The surface this nanobody covers on its target, UPF0235 protein GX547_10685 from the PVC group, is made up of helical stretches, a short strand and the adjoining loops. All structures and binding effects described here are computed, and none has been measured.

Target sequence: MPGETPQLAITARPGGIELRVKVVPGASRSRLAGRLGDALKVAVAAPPEGGKANAALIELLASALGVKRADVAVVSGHGNPLKRVSVNGISVADARARLSGAE

Starting nanobody: QVQLVESGGGLVRTGGSLRLSCAASGSISSNNLMKWYRQAPGLQREWIATIPSTGLILYASSVEGRFTGSRENEETVYLYLNNLEPEDTAVYYCEVLDLSTSQRYWGQGTQVTVSS

Backbone model:
């Protein structure tokens, strides 16, 4: 039923935000793929091997949120498709606005 | 205060192209998000693209590869619609979110009709 899912869970942290991301590897192209529960679903055009998928995720999120690659880090779940990701240099409101529609 | 005017809609045949424009007038900050939506008869409004002041332009999967957004300046964006299909028939709306004030503004829309 539409409207039952919570919003994307984006939380404030010093200097930025944190959000949860579900990674779908092996896509034909890297893109934001909507939402799974309160996590952002991200398809990446990289194999599931943790390092390659994480690098593709970081690059895509940095571009989508208008920050540098150095501002994005996987903080937990490096080998897990469900990850926590930190992003410096952006507010919760700005991140939510940029991701709205694509989530 | 801020007024948005979409233009460039029209009637085209399948496979055709159009350029839509959205121009904001009035005072809007350089830190803004301009978005395109569309609404076909009887359907919910569908997000199409987000054109931020900085960063990647995002597209809905239904139009990625066929539609291209661009930003001319802080107040004007375009949406190039290529390889149009009858399912692209809709009223196309522009929204701007001023990130400095959190104010949202909508245009009145421009009709795109794709005939077979």

Residues are numbered sequentially along each chain, not by an antibody scheme. Every replacement is made in the binder, and each round is compared with the parent sequence, the best design so far.

Problem. Pro52 in the binder's CDR2 just grazes the target's Arg98. What does P52W do?

Solution. Predicted binding is reduced, and the variant has no reliable placement on the target. Tryptophan may be too bulky here, or the loop may need proline's rigidity. Pro52 stays.

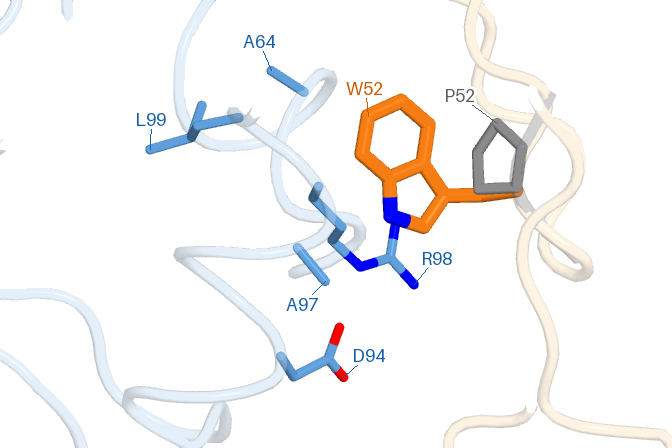
P52W overlaid on the parent's pose near target Ala64, Ala97 and Arg98, with the old side chain gray, the new one orange and target residues blue. Only one of the repeated predictions is pictured each time, with dashes for its possible hydrogen bonds; only those that persist from model to model count as bonds in the text.

Problem. The binder's Gly55, also in CDR2, lightly brushes target Ser63, Gly66 and Arg98. How does G55K fare?

Solution. It is predicted to be deleterious, with no well-defined complex. Glycine permits backbone shapes that other residues resist, and a positive lysine may also sit poorly near the target's Arg98. The parent is kept.

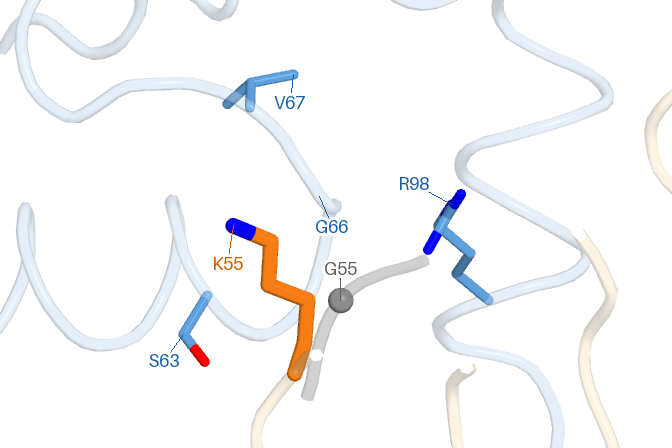
G55K with target Ser63, Gly66 and Arg98.

Problem. In CDR3, the binder's Leu99 makes only faint contact with target Asp94 and Ala97. What follows from L99F?

Solution. Predicted binding is greatly improved, and L99F joins the parent sequence. The nanobody shifts, and Phe99 rests against target Gly66 and Arg98. A flat ring plausibly suits the exposed backbone of a glycine and the long side chain of an arginine. Binder Lys35 now touches target Arg98 and hydrogen-bonds to its backbone, while binder Pro52 meets target Ser63. Some earlier contacts of binder Leu33, Thr54 and Leu56 are given up.

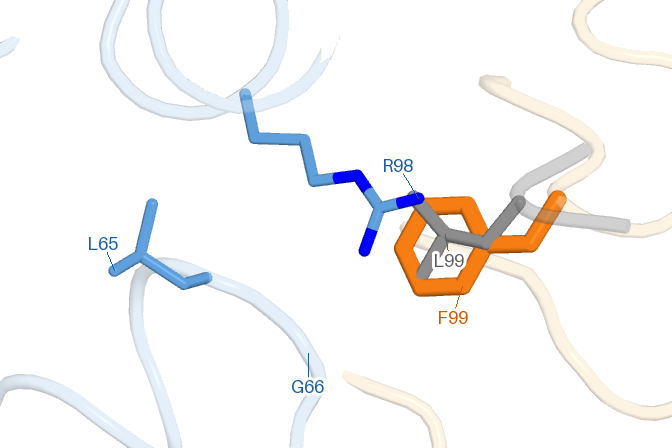
L99F with target Leu65, Gly66 and Arg98, the old binder overlaid on the new pose.

Problem. The binder's Leu97 in CDR3 lies against target Ala97 and Arg98, and its Phe99 against Gly66 and Arg98. What happens with L97Q and F99S together?

Solution. Computed binding goes down sharply, and no dependable pose emerges. Both replacements make a hydrophobic side chain polar, probably uncovering the patch around target Arg98, though their shares cannot be separated. Neither is kept.

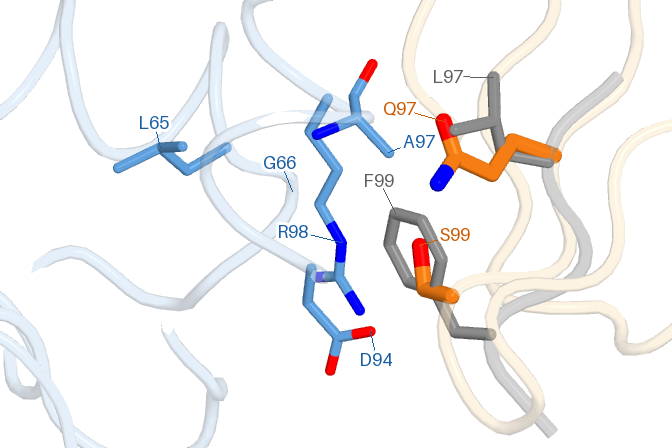
L97Q and F99S overlaid on the parent's pose, with target Gly66, Ala97 and Arg98.

Problem. Binder Gly55 now only skims target Ser63. Next to it, Leu56 contacts target Glu59 and Leu60 and hydrogen-bonds through its backbone to Ser63. What is the effect of G55L with L56Y?

Solution. The pair is disfavored by the calculation and is dropped. Leu55 reaches target Ala62 and Ser63, and Tyr56 keeps leucine's partners, so the contacts do not explain the loss. Strain from replacing glycine is one possibility, consistent with G55K.

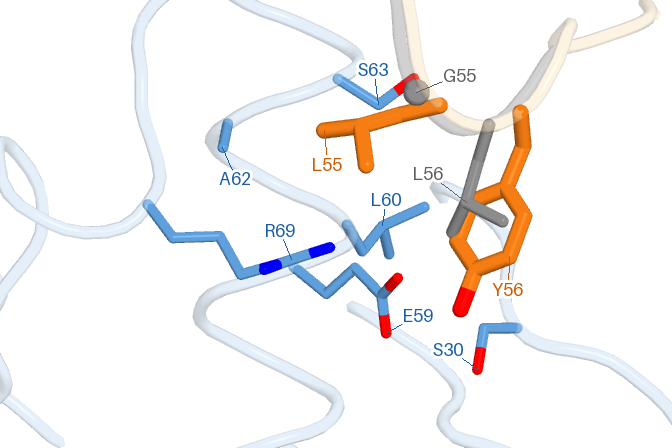
G55L and L56Y with target Glu59, Leu60, Ala62 and Ser63.

Problem. Does L56I alone matter, given that binder Leu56 sits on target Glu59 and Leu60?

Solution. Predicted binding is essentially unchanged, so the parent stands. Ile56 loses touch with target Glu59 but retains Leu60 and the backbone hydrogen bond to Ser63. Either isomer seems to supply enough nonpolar surface.

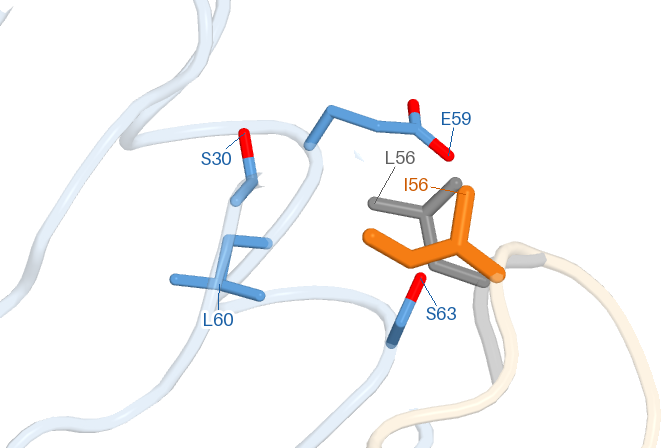
L56I with target Glu59, Leu60 and Ser63.

Problem. The ring of binder Phe99 covers target Gly66 and Arg98. How does F99Q compare?

Solution. The modelled interaction gets much weaker, with no trustworthy pose. This single replacement shows the importance of Phe99, which stays. A flexible, polar amide presumably cannot reproduce its broad contact.

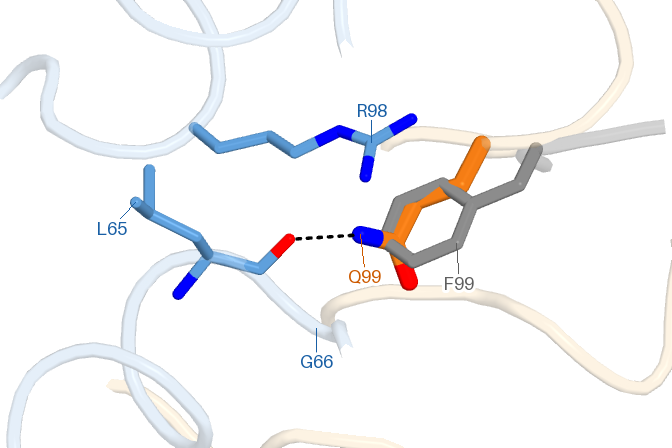
F99Q with target Leu65, Gly66 and Arg98.

Problem. In CDR2, binder Thr54 has no lasting contact, while Leu58 nestles among target Leu32, Leu60, Ser63 and Ala64. What do T54R and L58I do together?

Solution. They are predicted to be strongly deleterious and are discarded. The pose moves, Arg54 makes a backbone hydrogen bond to target Arg98, and Ile58 keeps only Leu32. Binder Leu33 and Leu56 recover some starting contacts, but Lys35 and Pro52 lose those that came with L99F. Partly undoing that arrangement may be the cost, and either replacement could be responsible.

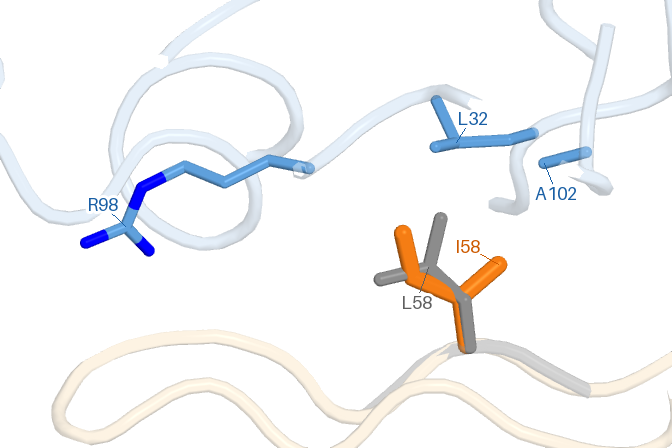
L58I with target Leu32, Arg98 and Ala102, the old binder overlaid on the new pose.

Problem. Binder Leu33 in CDR1 leans on target Arg98, and Leu58 occupies the patch around target Leu32 and Leu60. What comes of L33Q with L58V?

Solution. Computed binding goes up, and both enter the parent sequence. Gln33 still touches target Arg98 and adds hydrogen bonds to the backbones of Ala64 and Arg98. Val58 holds on to target Leu32, Leu60 and Ala64. In the framework, Trp47 reaches target Leu32, and Ser61 and Glu64 hydrogen-bond to target Arg31 and Ser28 respectively, although binder Lys35 stops packing against Arg98. The amide may satisfy exposed backbone groups while the smaller valine allows a closer fit, but neither replacement is tested alone.

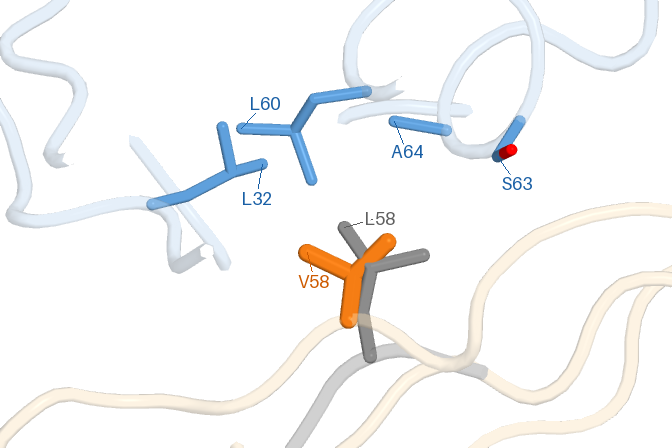
L58V with target Leu32, Leu60, Ser63 and Ala64.

Problem. Binder Val58 contacts target Leu32, Leu60 and Ala64. What is the result of V58T, which keeps nearly the same shape?

Solution. Predicted binding is greatly reduced, so valine remains. Thr58 merely grazes target Leu60. Binder Trp47, Pro52 and Ser61 lose contacts, despite a new hydrogen bond from binder Ser102 to target Asp94. Because a hydroxyl replaces a methyl, the likely cause is polarity in a hydrophobic patch.

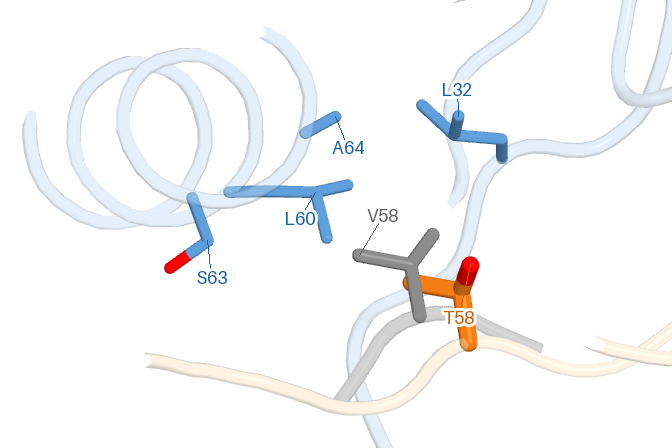
V58T with target Leu32, Leu60, Ser63 and Ala64.

Problem. Binder Leu97 rests on target Ala97 and Arg98, and Arg104, also in CDR3, hydrogen-bonds to the backbone of that alanine. How do L97Y and R104I fare?

Solution. The calculation strongly disfavors them and finds no convincing pose. Isoleucine has no side-chain hydrogen-bond donor, and tyrosine may crowd the helix, so either could do the damage. The parent is retained.

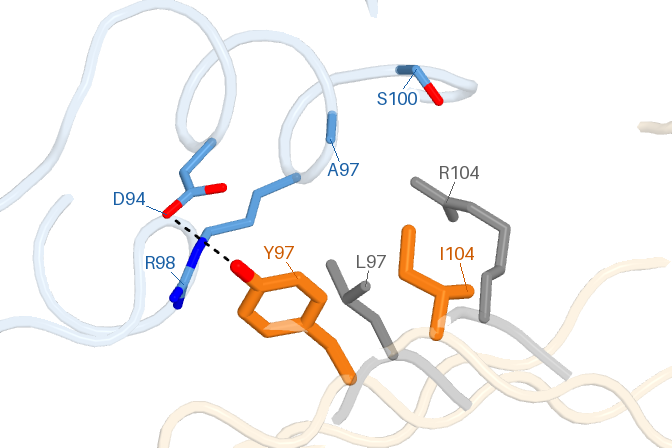
L97Y and R104I with target Asp94, Ala97, Arg98 and Ser100.

Problem. Tyr59 in the binder's CDR2 lies against target Arg29 and pairs backbone to backbone with Leu32, while Phe99 covers target Gly66 and Arg98. What about Y59F with F99L?

Solution. Computed binding falls steeply, the placement becomes uncertain, and both are rejected. F99L reverses an earlier large gain, making it the likelier cause, but a cost from losing the tyrosine hydroxyl cannot be excluded.

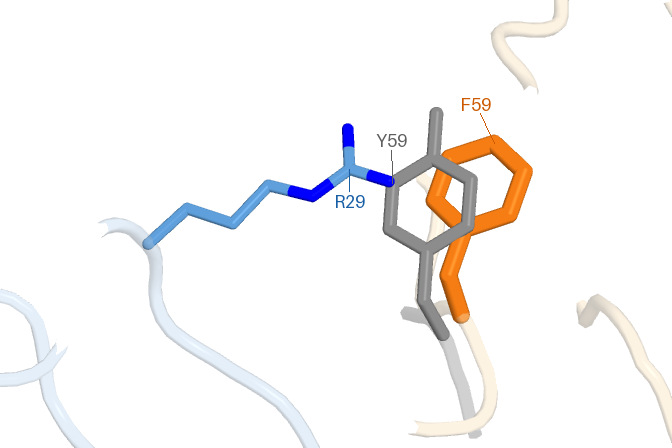
Y59F with target Arg29.

Problem. Binder Leu56 touches target Glu59, Leu60 and Ser63, and Tyr59 touches target Arg29 and Leu32. What does L56I do alongside Y59W?

Solution. The modelled interaction gets stronger, and the parent sequence takes both. Each new residue keeps its predecessor's partners, and binder Val58 gains target Ser63. The larger indole may offer target Arg29 a better face to lie on. The neutral result for L56I points toward tryptophan, but it came from an earlier parent, so the credit is uncertain.

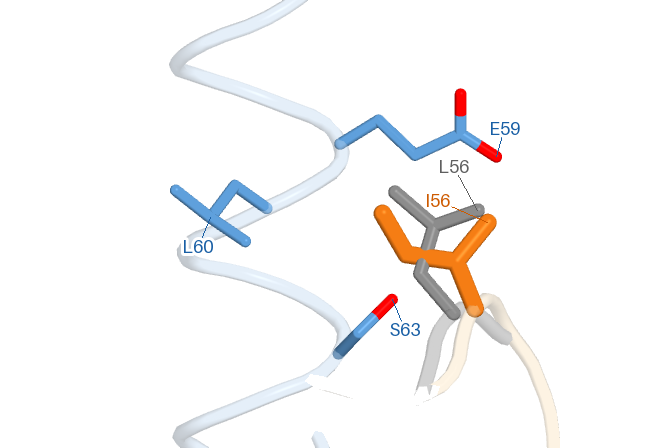
L56I with target Glu59, Leu60 and Ser63.

Problem. Binder Pro52 now sits against target Ser63. What does P52R bring?

Solution. It is predicted to be highly deleterious, leaving no credible pose. As with P52W, a large side chain replaces a compact ring, which suggests limited room or a need for proline's backbone constraint. Proline is kept.

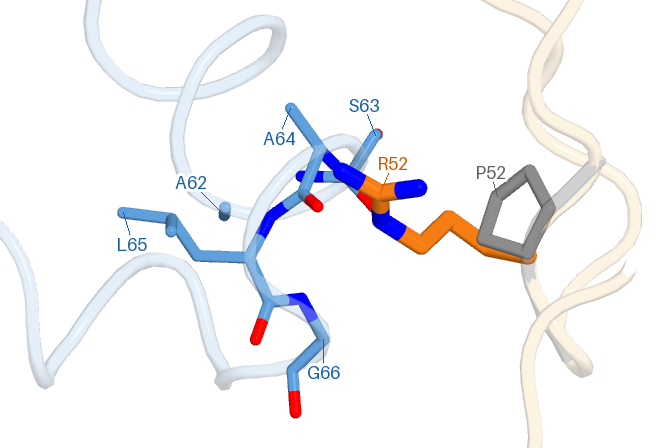
P52R overlaid on the parent's pose, with target Ser63, Ala64 and Gly66.

Problem. Binder Lys35 in CDR1 hydrogen-bonds to the backbones of target Arg98 and Ser100, and Trp59 lies along target Arg29. What happens with K35M and W59E?

Solution. Predicted binding is much reduced, with no settled pose, and neither is adopted. Methionine cannot donate hydrogen bonds to the carbonyls at the helix end, and glutamate lacks an aromatic face. Either loss might suffice.

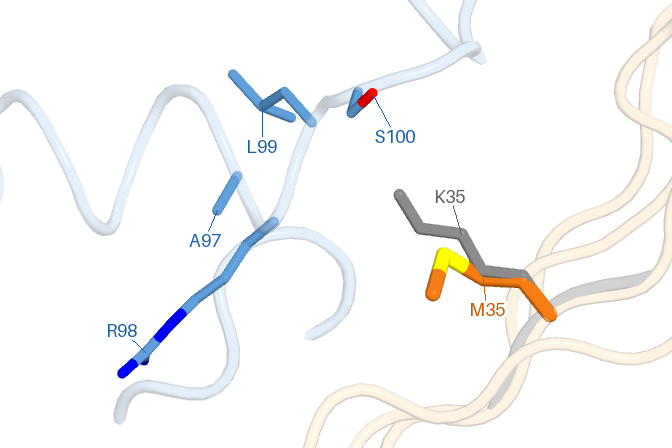
K35M overlaid on the parent's pose, with target Ala97, Arg98 and Ser100.

Problem. Binder Ile56 contacts target Glu59 and Leu60, and Phe99 contacts target Gly66 and Arg98. How does I56T with F99Q turn out?

Solution. The pair is heavily disfavored by the calculation and yields no reliable complex. F99Q alone did the same to an earlier parent, so this round says little about Thr56. The parent stands.

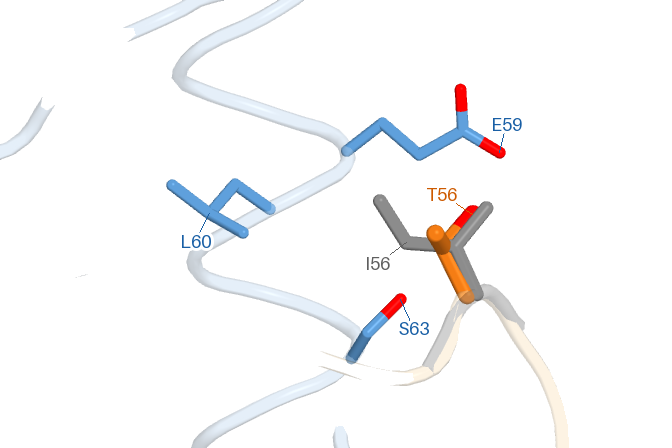
I56T overlaid on the parent's pose, with target Glu59, Leu60 and Ser63.

Problem. Asp98 in the binder's CDR3 has no persistent contact with the target. Does D98E make a difference?

Solution. It is predicted to be neutral and is not carried forward. Glu98 finds no steady partner either, so lengthening the side chain at the same charge apparently leaves the interface alone.

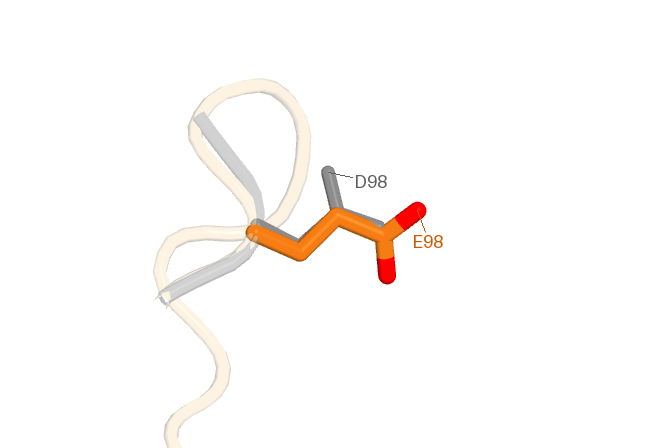
D98E, with no target residue near enough to be drawn.

Problem. Binder Trp59 lies on the positively charged target Arg29 and pairs with the backbone of Leu32. What is the effect of W59D?

Solution. The modelled interaction gets far weaker, so tryptophan stays. Asp59 forms a salt bridge with target Arg29 and keeps the backbone pairing. However, binder Val58 loses target Ser63, and binder Ser61 and Glu64 lose their hydrogen bond and salt bridge to target Arg31. The new charge pair seems a poor exchange for a ring that may also position its neighbors.

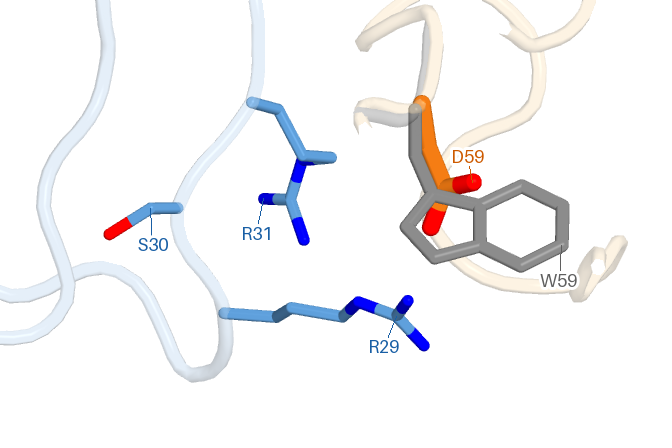
W59D with target Arg29, Ser30 and Arg31.

The best design overall carries L33Q, L56I, L58V, Y59W and L99F. Its predicted binding is greatly improved over the start, and its interface is modelled with confidence.

Final nanobody: QVQLVESGGGLVRTGGSLRLSCAASGSISSNNQMKWYRQAPGLQREWIATIPSTGIIVWASSVEGRFTGSRENEETVYLYLNNLEPEDTAVYYCEVLDFSTSQRYWGQGTQVTVSS

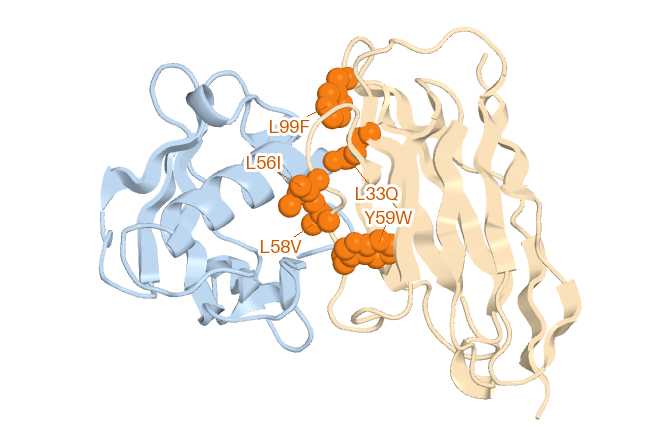
The whole final complex, with the target pale blue, the binder pale orange and side chains that differ from the start as orange spheres.

The predictions favor a binder that covers the target's Gly66 and Arg98 with phenylalanine at position 99, flanked by leucine at 97. They favor hydrogen-bond donors facing the target backbone from Ala97 to Ser100, as supplied by binder Gln33, Lys35, Tyr37 and Arg104, although none of these is tested alone. The patch around target Leu32, Leu60 and Ala64 suits a compact hydrophobic residue such as valine at binder position 58, with isoleucine or leucine at 56. Target Arg29 is best met by a large aromatic at binder position 59, with framework Ser61 and Glu64 engaging target Arg31.

The calculations argue against polar side chains at binder positions 58 and 99, an acid in place of the ring at 59, and large residues in place of Pro52 or Gly55. They also suggest that a new hydrogen bond or salt bridge is not worth having when it comes at the expense of existing packing.